The binder covered a largely helical face of a bacterial UPF0033 domain-containing protein, where exposed hydrophobic side chains lay between arginines and a loop histidine. All structures and binding outcomes here were predicted by computation, not measured.

Target sequence: MDIRAHVCPMTWVRVKLALERVDSGALLEVLLRGDEPLRNIPRSAAGEGHELVSSGPGHADGEHRLVLRKKR

Starting antibody Fv: VH: QVQLVQSGAEVKKPGSSVKVSCKASGGTISDYLLHWVRQAPGQGLEWMGEIYPAYGATDYNQRFKGRVTITADESTSTAYMELSSLRSEDTAVYYCARGPEETGWLALEIWGQGTLVTVSS VL: DIVMTQTPLSLSVTPGQPASISCRSSQSLLDTIGYNELHWYLQKPGQSPQLLIYEASNRASGVPDRFSGSGSGTDFTLKISRVEAEDVGVYYCMQSLQLPETFGQGTKLEIK

A model of the two together, with the target as the first chain:
């Protein structure tokens, strides 16, 4: 999913709503922009019991790609 | 069953502001996206913005260039939309709408009855 | 902005006959999870819009089974297998993939 157009806290809200739509243990890929969502989304996801599986660069400078796993 | 009840019709002068309320009965607004959509007479639907009240998170249609402000009061289960610097083109019915009971959907499942705002000199 | 184009803009149907409405988007509405972020609404005369179909093909609660949605990506269709008098109104498609969320122009359905 692409959240580059959102700013916190809507960035996390959009990811949270997407995670509610997937099955237990499924993966969600997230494309984001900026340091704040890069720190906040893994932290907020962990706070709800989800897992950060990977983190890496996105398409351009300042963009990032995360993979989250929905909690069991 | 949840219902969204909006405030009554308003007549406004150009340059003023309007604040429309949207109260949920039989349910809550805190953990749902709540949207505002307007419809000018004889025209289609235009999305204005959204709020997720539990986090105070908002998104706006940039077409309104900061003239729209969406807020919520979780204690009264009421959302508000304020549109400033009114123009005659802002004459429309303003709807609030809430996401589905199943979270994670982006569809507009529950709609208020609409509030007519007339802007005339 | 994603542009949503409905055809036809007006439709006149004999009761009991089928109807079909097309919605095309300027970009794919398929999200990375695999859902089409395309929804259909009916606005009956003098009423608020009501949700008919969500995520291209799922009927909302209380919507009769004569309504069905299909399509993926950029091309979507709403079908009414047998039009009834209560189906009169304006039908809108809406995308929720990107901000701003956008609607089609609407398709007015009338009884012939």

Numbering is sequential along each chain. Antibody residues are marked VH or VL, and unmarked residues belong to the target. Each mutant was made from the best design so far, called the parent.

At the start, VH L33, VH Y52, VH Y55 and VH A57 covered the hydrophobic patch of P9, M10, W12, V13 and L17, while VL I33 lay against A18, V22 and L28. Acidic side chains paired with R14 and R21, and VH D59 hydrogen-bonded to H6.

With VH Y55K, VH G104F and VL T32I, the modelled complex seemed far more loosely bound. In the parent, VH Y55 covered P9, W12 and V13, the VH G104 backbone bonded to R21, and VL T32 bonded to the M1 backbone. The mutant could not be placed reliably, so the lost ring, added bulk and lost hydroxyl remained only possible causes.

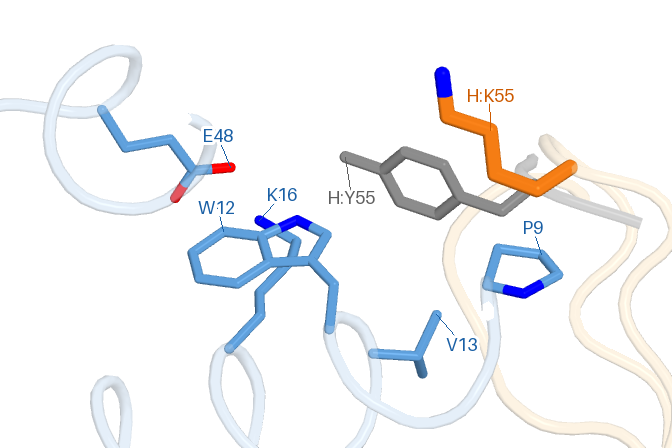
VH Y55K laid onto the parent's pose near P9, W12 and V13, with the old side chain gray, the new one orange and target residues blue. Here and below, any dashes link polar atoms that lie close in one sampled model; a bond that most other predictions lack is treated as absent in the text.

The VH L33I, VH Y52F, VL S96V mutant was expected to bind far more weakly than the parent. VH L33 had contacted M10 and L17, VH Y52 had met V13, and VL S96 had grazed R14. No dependable binding geometry emerged to explain why such modest substitutions cost so much.

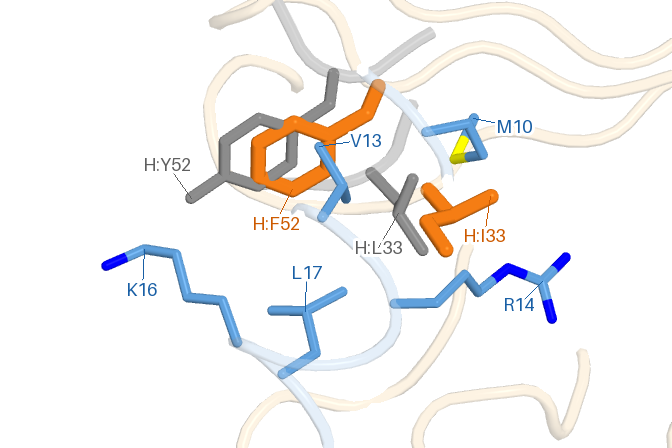
VH L33I and VH Y52F beside M10, V13 and L17.

For VH P100N with VL T32S, predicted binding showed a gain, and this mutant became the parent. Serine kept the hydrogen bond to the M1 backbone but gave up threonine's packing. VH position 100 made no lasting contact either way, yet removing proline may have reshaped CDR-H3: VH W105 now met L17, as did VH Y52. This packing perhaps outweighed lost polar contacts with E20 and R21, and the approach of VH E101 to the like-charged E20.

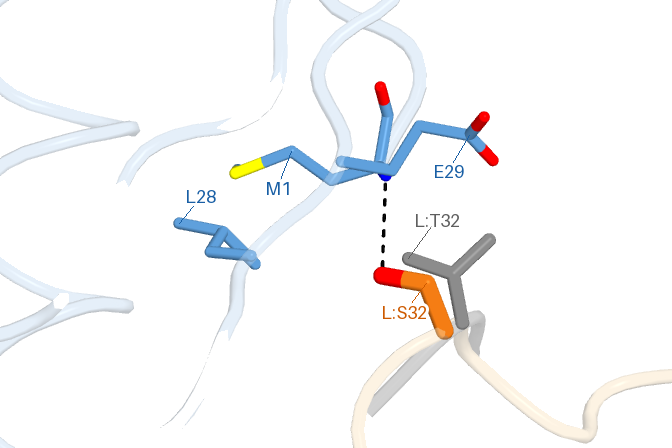
VL T32S near M1 and L28.

With VH D31K, VH E101L and VH W105T, the computed complex seemed more loosely bound. VH position 31 stayed off the target, and leucine removed the like charge near E20. However, VH W105 had lain against L17 and R21 and bonded to the L17 backbone, whereas threonine only brushed R21. VH Y52 also left L17, and new polar contacts with R21 apparently did not compensate.

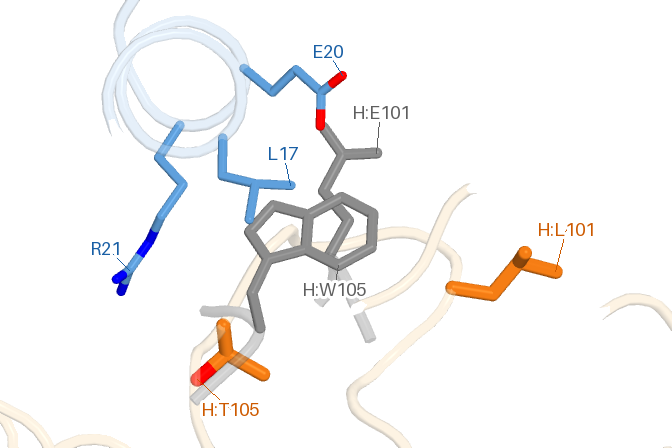
VH W105T and VH E101L near L17, E20 and R21.

The VH D59E, VH T103K, VH W105V mutant was predicted to bind far more strongly, and became the parent. VH E59 kept the bond to H6, and VH K103 settled against the oppositely charged E20, which VH E101 no longer approached. VH E102 gained a salt bridge to R21, and VH Y55 a hydrogen bond to W12. Valine hardly reached R21, so the tryptophan was dispensable in this setting, perhaps because charges were better matched.

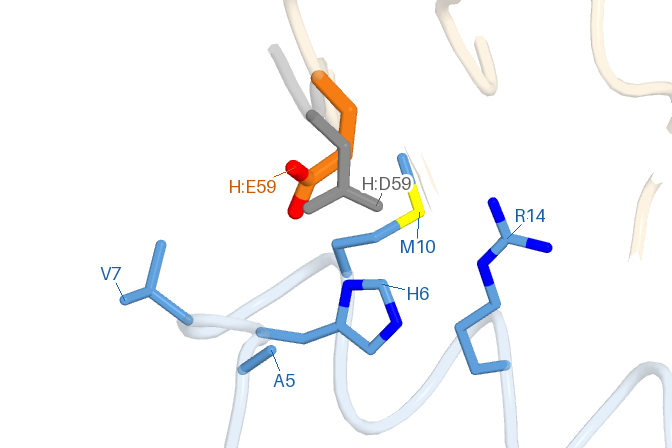
VH D59E beside H6 and M10.

For VH E102N, VH G104A and VH L106V, the binding prediction was a large loss. Neutral asparagine gave up the salt bridge to R21, alanine pressed against that arginine, and valine remained marginal near R14. The missing charge or a stiffer loop may have been responsible, even though VL E37 now paired with R21.

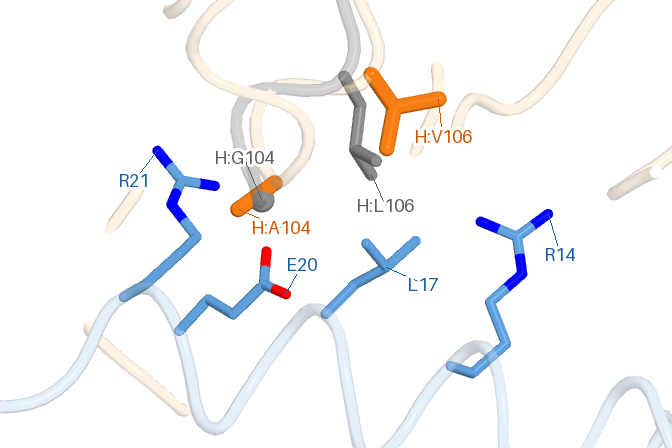
VH G104A and VH L106V near R14, L17 and R21.

With VH E102R and VH K103R, the modelled complex seemed less tightly bound. The VH E102 salt bridge to R21 disappeared, and VH R103 scarcely reached E20. Turning an acid into a base near a target arginine was a plausible cause.

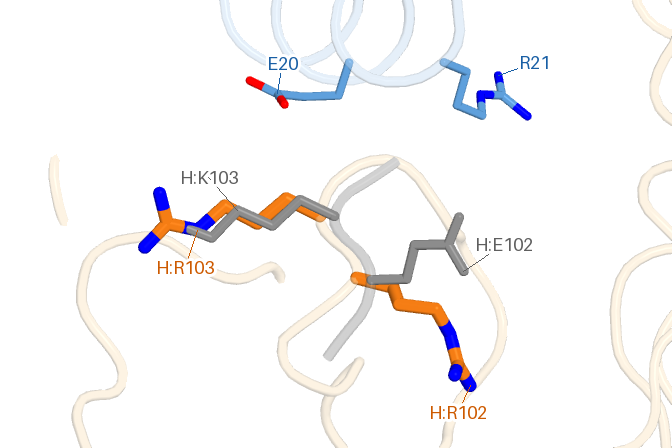
VH K103R and VH E102R near E20 and R21.

The VH L33Y, VH T58Y, VH E59D mutant was expected to bind far more weakly. VH Y33 added contact with V13 and a hydrogen bond to R14, VH Y58 stayed peripheral, and VH D59 still bonded to H6. Meanwhile VH Y55 lost its P9 contact and W12 bond, and VH K103 left E20. The added bulk may have won local contacts by displacing its neighbours.

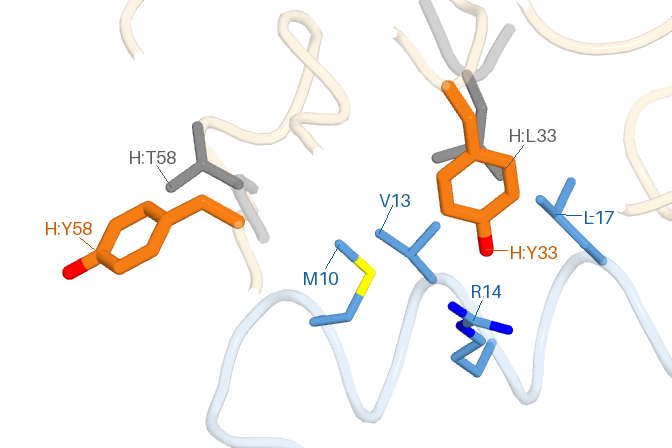
VH L33Y and VH T58Y near M10, V13, R14 and L17.

For VH Y55F with VH E59V, computed binding showed a loss relative to the parent. Phenylalanine kept V13 and K16 but let go of P9 and W12, while valine kept M10 without bonding to H6. Both substitutions removed a hydrogen-bonding group, suggesting that hydrophobic contact alone was a poor replacement.

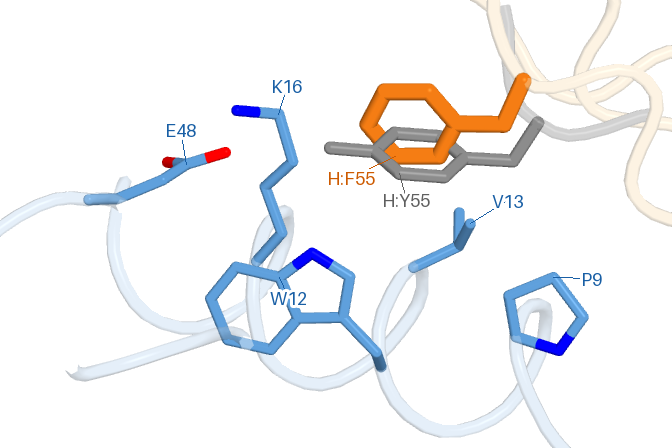
VH Y55F beside P9, W12, V13 and K16.

With VH E59D, VH E101P and VL E101P, the predicted complex seemed much more loosely bound. Aspartate retained H6 and M10, VH P101 gained contact with L17, and VL P101 stayed off the target. VH E102 traded its R21 salt bridge for a backbone hydrogen bond, and VH K103 left E20, possibly because proline bent CDR-H3.

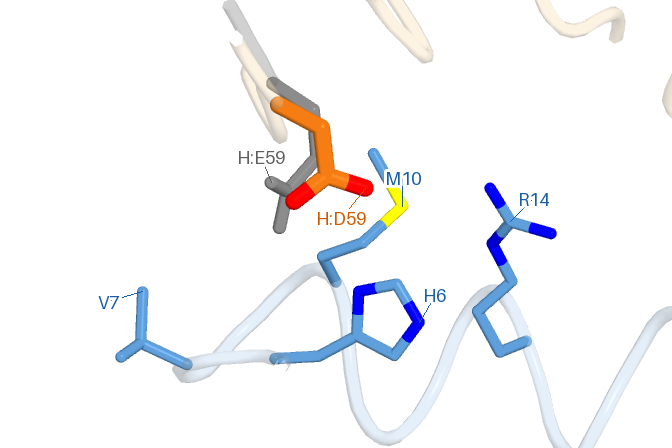
VH E59D beside H6 and M10.

The VH L108F, VL L99T, VL E101T mutant was predicted to bind more strongly, and became the parent. Neither VH position 108 nor VL position 101 held the target steadily before or after. VL T99 only skimmed H6, where leucine had rested, and VL Y35 lost its bond to the R21 backbone. The contacts did not explain this gain.

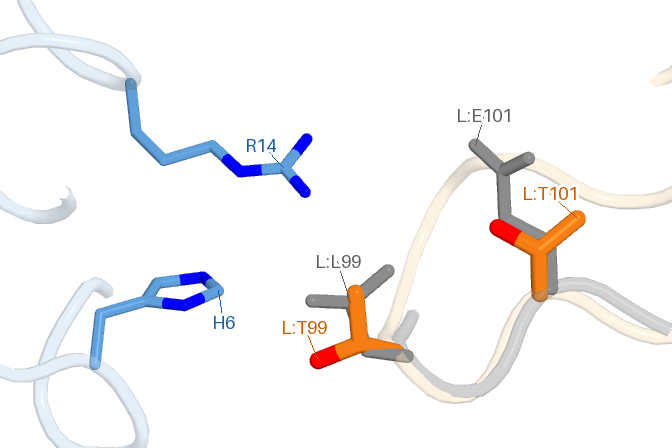
VL L99T and VL E101T near H6 and R14.

For VH Y52R, VH Y55N and VH G104D, the binding prediction was a large loss. The tyrosines had covered P9, W12 and V13, and the glycine had lain close to L17, E20 and R21. The mutant's placement was uncertain, but polar replacements presumably suited the hydrophobic patch poorly.

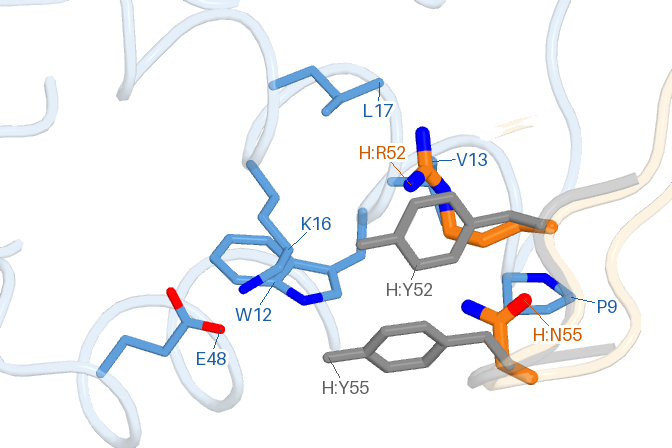
VH Y55N and VH Y52R laid onto the parent's pose near P9, W12 and V13.

With VH Y55S, VL Y35Q and VL E55D, the modelled complex seemed far more loosely bound. Both VL replacements still engaged R21, glutamine adding a hydrogen bond. Serine, however, lost P9 and W12 and merely grazed V13, and VH K103 left E20. Uncovering the hydrophobic patch was the likeliest cause.

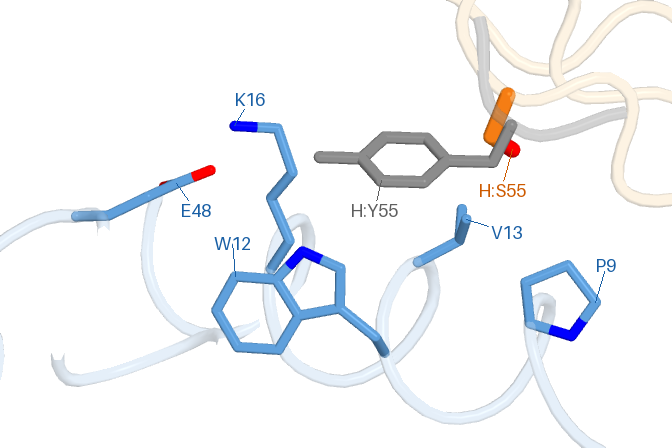
VH Y55S beside P9, W12 and V13.

The VH L33I, VH E59T, VL I33F mutant was expected to bind far more weakly. VH I33 shifted from M10 to V13, and the short threonine lost the H6 bond. VL F33 kept A18, V22 and L28 but not R21. The VH Y55 bond to W12 and the VH E102 salt bridge also went, suggesting a disturbance across the interface.

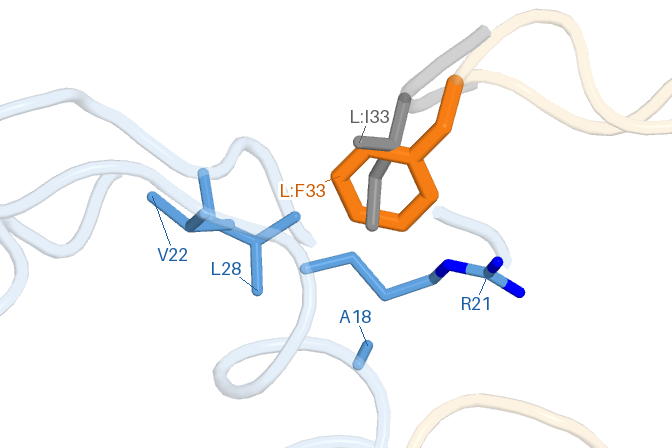
VL I33F near A18, R21, V22 and L28.

For VH E59I with VL I33V, computed binding showed a large loss. VH I59 touched H6 and M10 but offered no hydrogen bond, and the shorter VL V33 no longer reached A18 or L28. Either loss could have contributed.

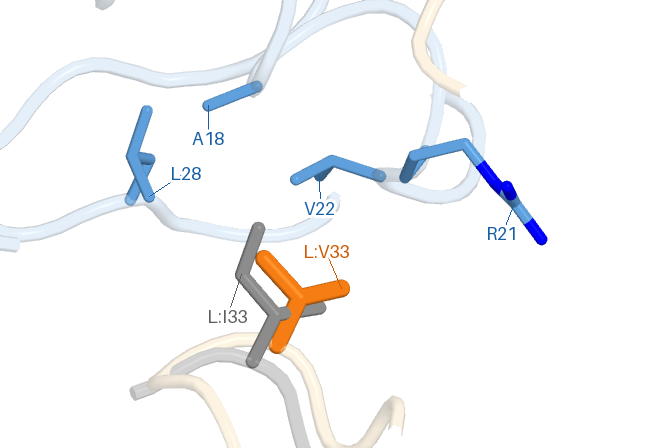
VL I33V near A18, R21, V22 and L28.

The best design carried D59E, P100N, T103K, W105V and L108F in VH, with T32S, L99T and E101T in VL. It had a confidently modelled interface and was predicted to bind far better than the starting Fv.

Its sequence: VH: QVQLVQSGAEVKKPGSSVKVSCKASGGTISDYLLHWVRQAPGQGLEWMGEIYPAYGATEYNQRFKGRVTITADESTSTAYMELSSLRSEDTAVYYCARGNEEKGVLAFEIWGQGTLVTVSS VL: DIVMTQTPLSLSVTPGQPASISCRSSQSLLDSIGYNELHWYLQKPGQSPQLLIYEASNRASGVPDRFSGSGSGTDFTLKISRVEAEDVGVYYCMQSLQTPTTFGQGTKLEIK

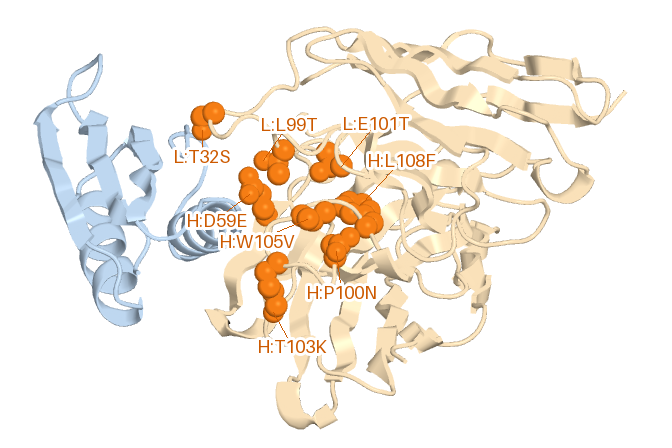
The final complex, with the target pale blue, the binder pale orange and side chains that differ from the start as orange spheres.

Because substitutions always came in groups, preferences at single positions remained inferences. The predictions favored hydrophobic cover from P9 to L17, supplied by VH L33, VH Y52, VH A57 and VH Y55, which also bonded to W12. They favored isoleucine at VL 33 against A18, V22 and L28, and a small hydroxyl side chain at VL 32 for the M1 backbone. Around these they favored complementary polar partners: VH E59 for H6, VH E50 for R14, VH K103 beside E20, and VH E102 and VL E55 for R21, with VL Y35 alongside. They disfavored mutants that replaced VH Y55, removed the acid at VH 59 or VH 102, gave VH G104 a side chain, or reshaped position 33 of either chain.